# Nanobody replacements against the Doc toxin

The target is the Death on curing protein (Doc toxin) from Desulfovibrionales.

Target sequence: MKRYALEITVHAQDDLGDIGEYIESRDGEEQAHAVLDSLLEAVHSLQSLPERGNHPPEMKRLGLTGVRELHVMSYRVLYQIAAGTVYVVAFISARRDVQAQLSERLLR

Starting nanobody, numbered sequentially along the chain: QVQLVESGGGLVQAGGSLRLSCAASGYTDSIIVMGWYRQAPGKERELVAGIYVRFDYKYYADSVKGRFTISRDNAKNTVYLQMNSLKPEDTAVYYCAALTFGRSFERYWGQGTQVTVSS

Computed backbone of the complex, before any changes:
Amino acid sequence: MKRYALEITVHAQDDLGDIGEYIESRDGEEQAHAVLDSLLEAVHSLQSLPERGNHPPEMKRLGLTGVRELHVMSYRVLYQIAAGTVYVVAFISARRDVQAQLSERLLR
Amino acid sequence: QVQLVESGGGLVQAGGSLRLSCAASGYTDSIIVMGWYRQAPGKERELVAGIYVRFDYKYYADSVKGRFTISRDNAKNTVYLQMNSLKPEDTAVYYCAALTFGRSFERYWGQGTQVTVSS
Repeated sequence: MKRYALEITVHAQDDLGDIGEYIESRDGEEQAHAVLDSLLEAVHSLQSLPERGNHPPEMKRLGLTGVRELHVMSYRVLYQIAAGTVYVVAFISARRDVQAQLSERLLR
Repeated sequence: QVQLVESGGGLVQAGGSLRLSCAASGYTDSIIVMGWYRQAPGKERELVAGIYVRFDYKYYADSVKGRFTISRDNAKNTVYLQMNSLKPEDTAVYYCAALTFGRSFERYWGQGTQVTVSS
């Protein structure tokens, strides 16, 4: 089974920080850690079979196929695959418009 | 491809303090979380504290909140665990850990440092 390298972009790491701060302020430190850990475990899982992620529906409707997603709790993990590497480009709340969130982040 | 070296363990009386250090070397740009786990004889390894290195988010096990403080020296890829008000139940081998991303998504462990708290 092909094992992909993983990169979490600077913007995606900023998203993790924002999510952590938001959850901590609302639900406390333990819940914030649990959510961040779940997101990172989902990223880890992308080393295997990363093509299993669906294209975001709003990008698919526009014919744009460079971005894939996993759903983790109430968040979407957005990523691209290039040259044997998975690039995690965003973590966003479910129901947010992916195109608007990613307009300046995509590799291609 | 990350190496972790712990230091600062030792023997201390209950109520005392110790400061653990963990220096990371190798491909350290890939580290996203550093932290400390501990394992007492006959018990499972348990989380003590961790820090997300880019956004400086810190978390603690309930058993150590208010007594232990994790911190990081960004320039040296080193994390510290300040352990105050130590109790005999804090006696364990303390392991530094790093979670990385990049060429591989891996968890690395140091060799451990013994902390013994006498009553």

Every structure and outcome here is a computed view of the interface, not a laboratory measurement.

## The CDR2 edge and CDR3

What does K58->T do in the binder's CDR2? The predicted effect is neutral, and the starting design remains the running best. K58 only grazes target E29, so it may have little to lose, though the mutant cannot be placed reliably on the target.

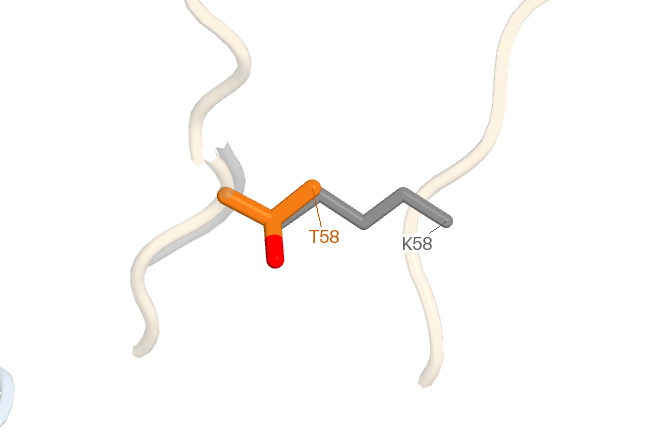
K58->T, with no target residue near enough to draw; close-ups show the old side chain in gray, the new in orange and target residues in blue. Each close-up shows one of several predicted models, with close polar atoms joined by dashes; the text follows the consensus of the predictions, so the two can differ.

How does the binder fare with Y59->F in CDR2 plus F101->L and F105->V in CDR3? The predicted effect is negative. Y59 rests on target H33, F101 on target L6 and I8, and F105 on target L6 and H44. The mutant's position is uncertain. Smaller side chains may cover the hydrophobic patch less well, but no single replacement can be blamed.

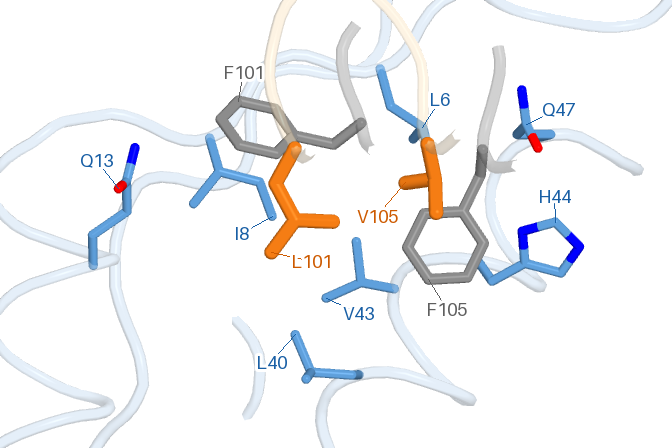
F101->L and F105->V near target L6, I8, L40 and H44.

What follows from Y57->L in CDR2 with R103->E and S104->D in CDR3? The predicted effect is positive, and this mutant becomes the running best. Y57 lay against target E24 and L36 and hydrogen-bonded to the E29 backbone; L57 lies against E24, E29 and A32. Position 103 touches the target lightly before and after, while D104 turns a faint contact with target R3 into a salt bridge. An acidic loop plausibly suits that arginine, although the three replacements share the credit.

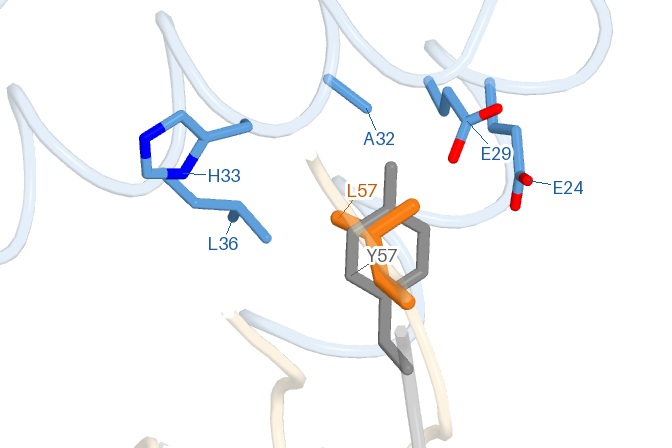
Y57->L among target E24, E29, A32, H33 and L36.

## The central helical face

What happens with Y59->K in the binder? Its predicted effect is negative. K59 keeps tyrosine's contact with target H33 and adds a salt bridge to target D37, while binder Y52 shifts its hydrogen bond from H33 to D37. Binder L57 and K58 also gain contacts with H33. These gains do not explain the result; perhaps a flat ring suits the histidine better.

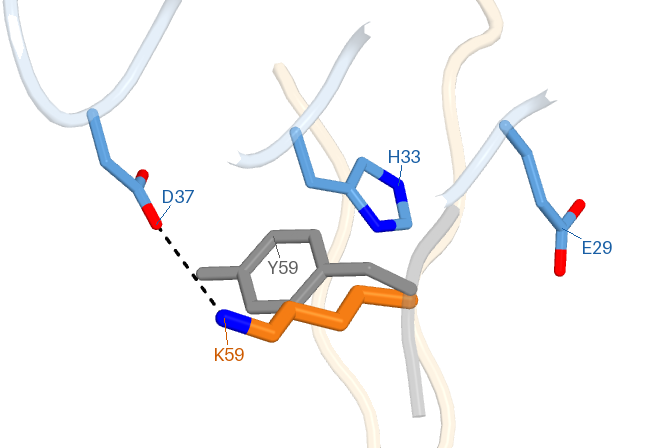
Y59->K beside target E29, H33 and D37.

How do F55->W, Y59->F and F101->H work together? The predicted effect is strongly negative, and the binding arrangement becomes uncertain. In the running best, F55 sits on target L16, G17 and L36, Y59 on H33, and F101 on E7 and I8. Extra bulk at 55, a lost hydroxyl at 59 or added polarity at 101 could each contribute.

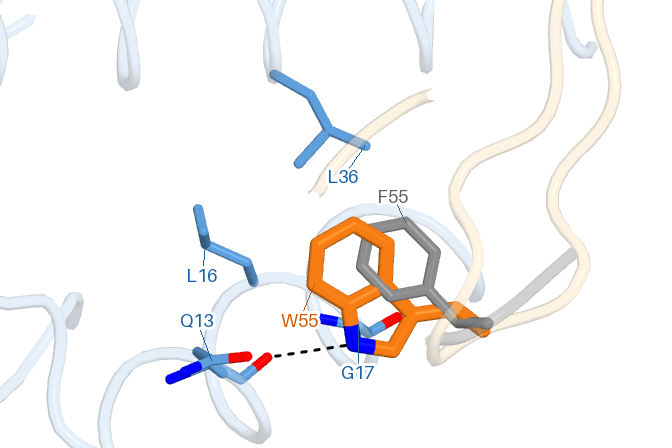
F55->W near target Q13, L16, G17 and L36.

## CDR1 and the strand

What comes of I32->L and V33->I in CDR1, combined with K58->T? This mutant has a positive predicted effect and becomes the running best. I32 leaned on target L40, whereas L32 reaches target I8 and Q13. I33 brushes L40, where valine had no steady contact, and T58 grazes target E29 as lysine did. Binder F105 also gains a backbone hydrogen bond to target Q47. Since K58->T was neutral earlier, a better hydrophobic fit from the CDR1 pair is the likelier cause.

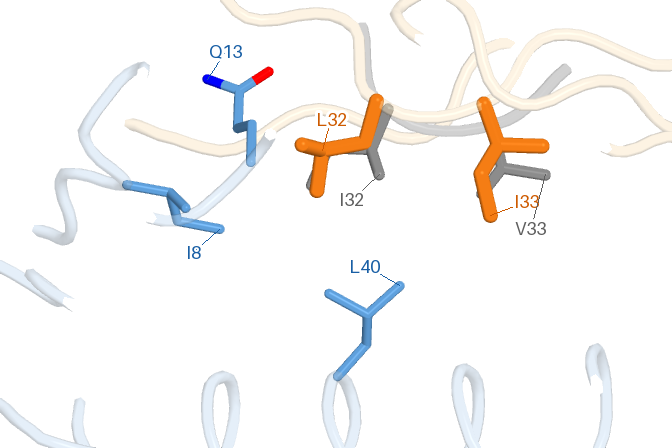
I32->L and V33->I beside target I8, Q13 and L40.

What is the result of F101->W in CDR3? The predicted effect is strongly negative. F101 covers L6, E7 and I8 on the target's strand, while W101 keeps only E7 and I8. The larger ring apparently fits this site less well.

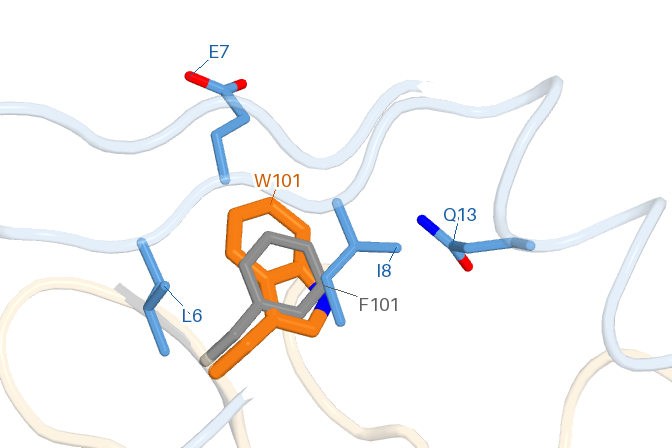
F101->W against target L6, E7, I8 and Q13.

What about Y59->V, F101->M and E103->D? Together they have a large negative predicted effect, with no dependable placement of the binder. They remove the rings lying on target H33 and on the strand, which probably costs contact surface. E103 bonds to target Q47 through a backbone hydrogen bond, so the effect of shortening its side chain is unclear.

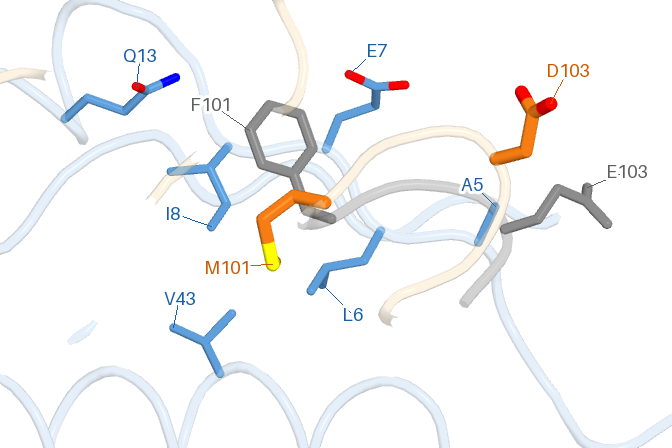
F101->M and E103->D laid onto the earlier design's pose, near target A5, L6, E7 and I8.

## CDR2 against the helices

How does Y52->M affect the binder? The predicted effect is sharply negative, and the mutant has no well-defined position. Y52 hydrogen-bonds to target H33 and presses against L36. Methionine is hydrophobic, but lacks the ring and hydroxyl that seem to serve both roles.

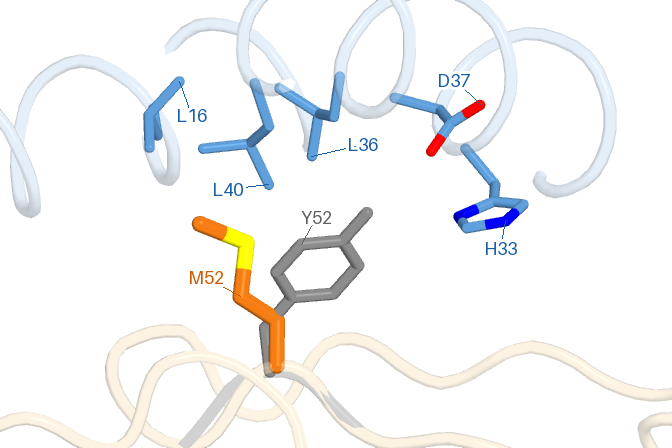
Y52->M laid onto the earlier design's pose, near target H33, L36, D37 and L40.

What does F55->Y bring? A large negative effect is predicted, along with an uncertain arrangement. F55 nestles against target L16, G17 and L36. Tyrosine adds only a hydroxyl, which suggests that this nonpolar site has little room for one, or no partner for it.

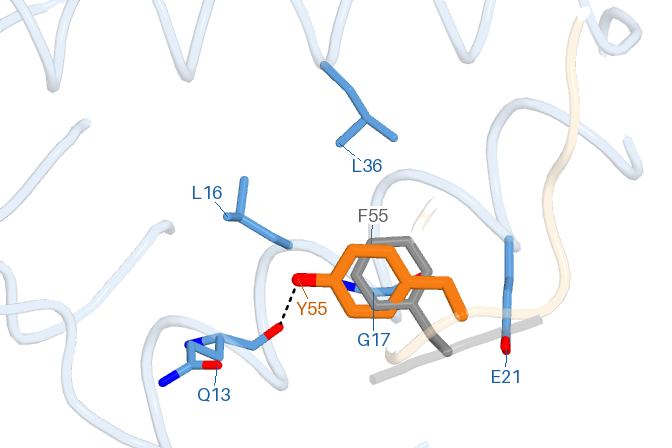
F55->Y near target L16, G17, E21 and L36.

How does a mutant with Y52->F, R54->L and F105->Q compare? Its predicted effect is strongly negative, and it cannot be positioned reliably. F52 cannot make the hydroxyl's bond to target H33. L54 cannot reproduce arginine's hydrogen bond to target Q13 or its salt bridge with D14. Q105 puts a polar group where a ring met target L6, L40 and H44. Any of these could matter.

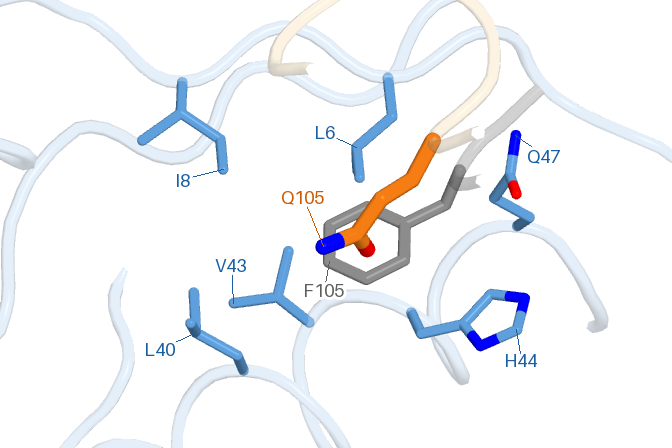
F105->Q laid onto the earlier design's pose, near target L6, L40, H44 and Q47.

What happens under F55->T, L57->R and D104->F? The combined predicted effect is strongly negative, with the binding geometry unresolved. The mutant gives up the ring on target L16, G17 and L36, the leucine on E24 and A32, and the salt bridge to R3. Arginine might seem suited to E24, but its own effect cannot be separated here.

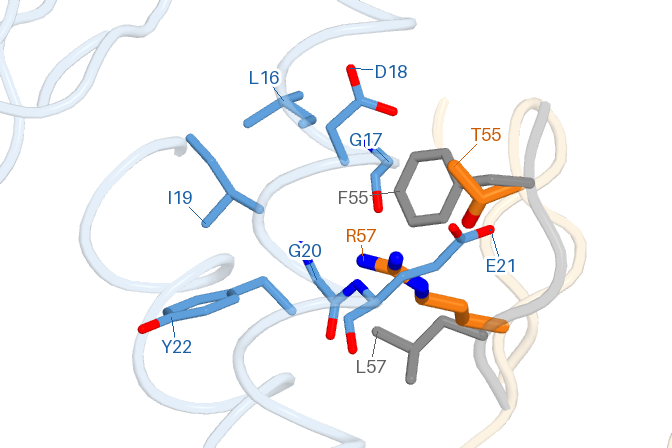
L57->R and F55->T laid onto the earlier design's pose, near target L16, G17, G20 and E21.

## Charges around the rim

What does D104->L do alone? The predicted effect is again strongly negative, and the binder's placement is unsure. Leucine cannot form aspartate's salt bridge with target R3. The starting design managed with serine, so putting a hydrophobic group at a polar site may add to the cost.

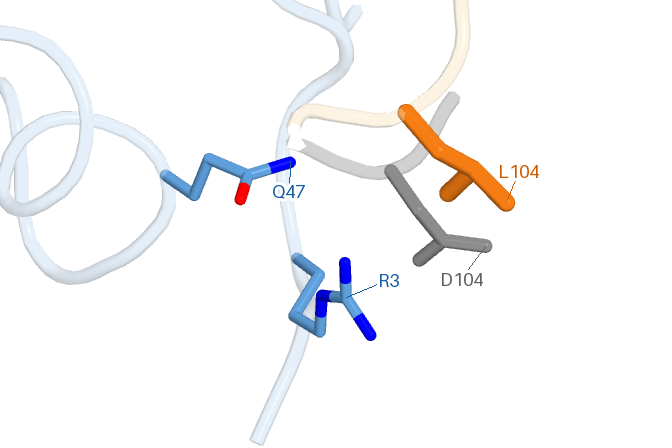
D104->L beside target R3 and Q47.

And D56->G in CDR2? The predicted effect is strongly positive, making this mutant the running best. D56 just brushes target E24, and G56 has no steady target contact. Elsewhere, binder L32 gains contact with target L40, and Y52 settles against H33. Removing an acid near E24 may ease repulsion, or glycine may let the loop turn more comfortably.

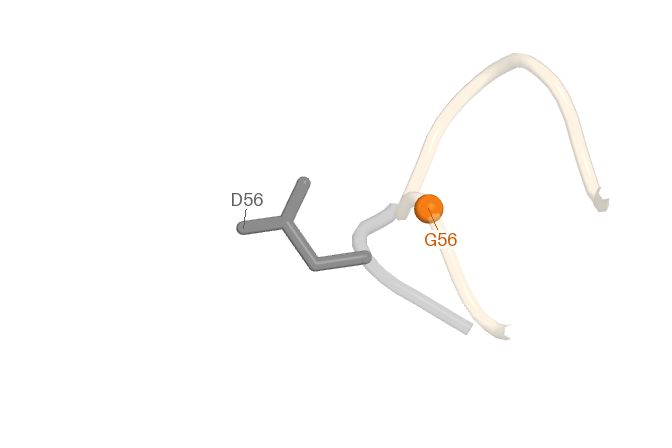
D56->G, with no target residue near enough to draw.

How does Y59->D turn out? The predicted effect is strongly negative, with no trustworthy arrangement. The ring on target H33 is gone, and an acid arrives near target E29 and E30. As lysine also did worse, losing tyrosine probably matters apart from charge.

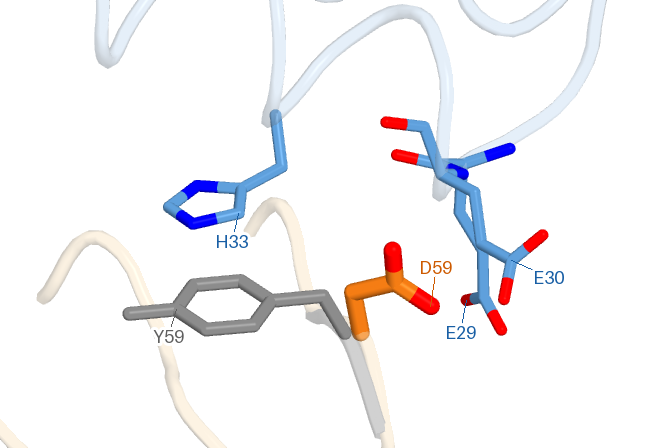
Y59->D laid onto the earlier design's pose, near target E29, E30 and H33.

What results from Y52->H, L57->D and D104->L? A large negative effect is predicted, and the binder's position is unclear. H52 offers a shorter ring to target H33 and L36. D57 replaces the leucine on target E24 and A32 with a potentially repelled acid. D104->L removes the R3 salt bridge and was costly alone, so the other two cannot be judged.

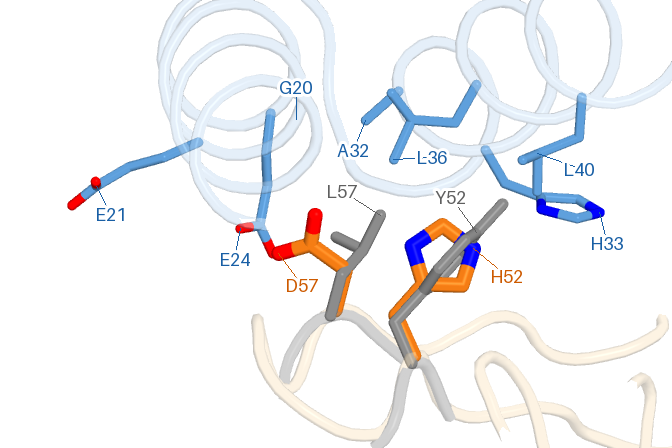
Y52->H and L57->D laid onto the earlier design's pose, near target E24, A32, H33 and L36.

What do T58->Q, Y59->L and F105->Y produce? Their predicted effect is strongly negative, and the model cannot settle on a placement. T58 only skims target E29. The likelier causes are the lost ring on target H33 and the added hydroxyl near target L6, L40 and H44, though neither replacement is tested alone.

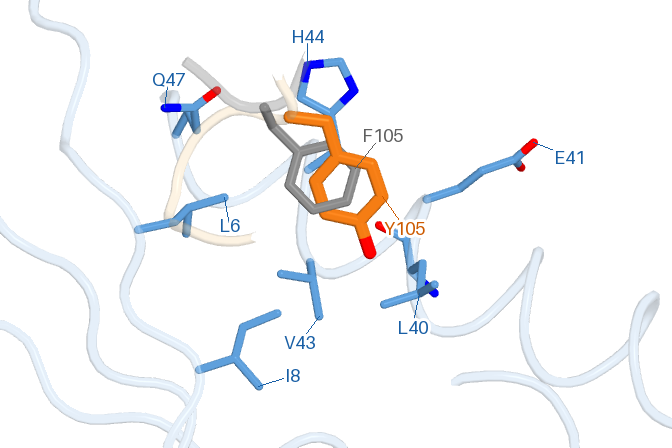
F105->Y laid onto the earlier design's pose, near target L6, L40, H44 and Q47.

## The whole interface

The best design carries I32->L, V33->I, D56->G, Y57->L, K58->T, R103->E and S104->D. It is predicted to be far better than the start, with a confidently modelled interface.

Its sequence: QVQLVESGGGLVQAGGSLRLSCAASGYTDSILIMGWYRQAPGKERELVAGIYVRFGLTYYADSVKGRFTISRDNAKNTVYLQMNSLKPEDTAVYYCAALTFGEDFERYWGQGTQVTVSS

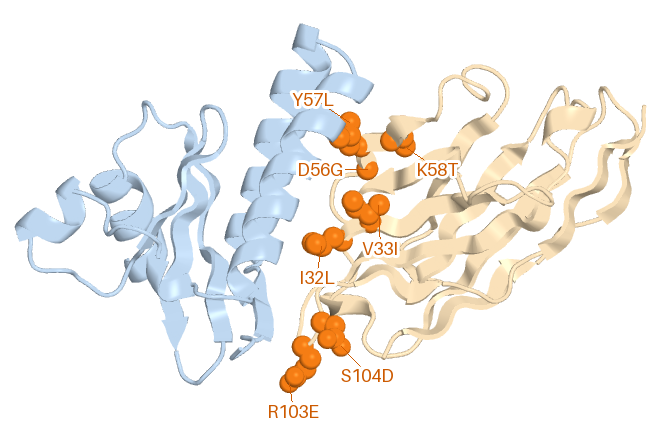
The final complex, with the target pale blue, the binder pale orange and side chains that differ from the start as orange spheres.

The predictions favor closely fitting aromatic side chains on the binder: F55 on target L16, G17 and L36, Y52 and Y59 around target H33, and F101 along the strand at L6 to I8. Single replacements support each of these. F105, on target L6, L40 and H44, also looks worth keeping, though it is only changed in combinations. Leucines at binder 32 and 57 extend the hydrophobic contact.

Around this core, the predictions favor an acid at binder 104 for target R3 and glycine at 56. The best design also keeps R54 paired with target D14, framework K65 with target E30, and backbone hydrogen bonds from G102 to target L6 and from E103 and F105 to target Q47.

They disfavor a larger ring at 101, a hydroxyl at 55, methionine at 52, either charge at 59, an acid at 56 and a hydrophobic side chain at 104. An extra salt bridge, as K59 shows, need not make up for a lost ring.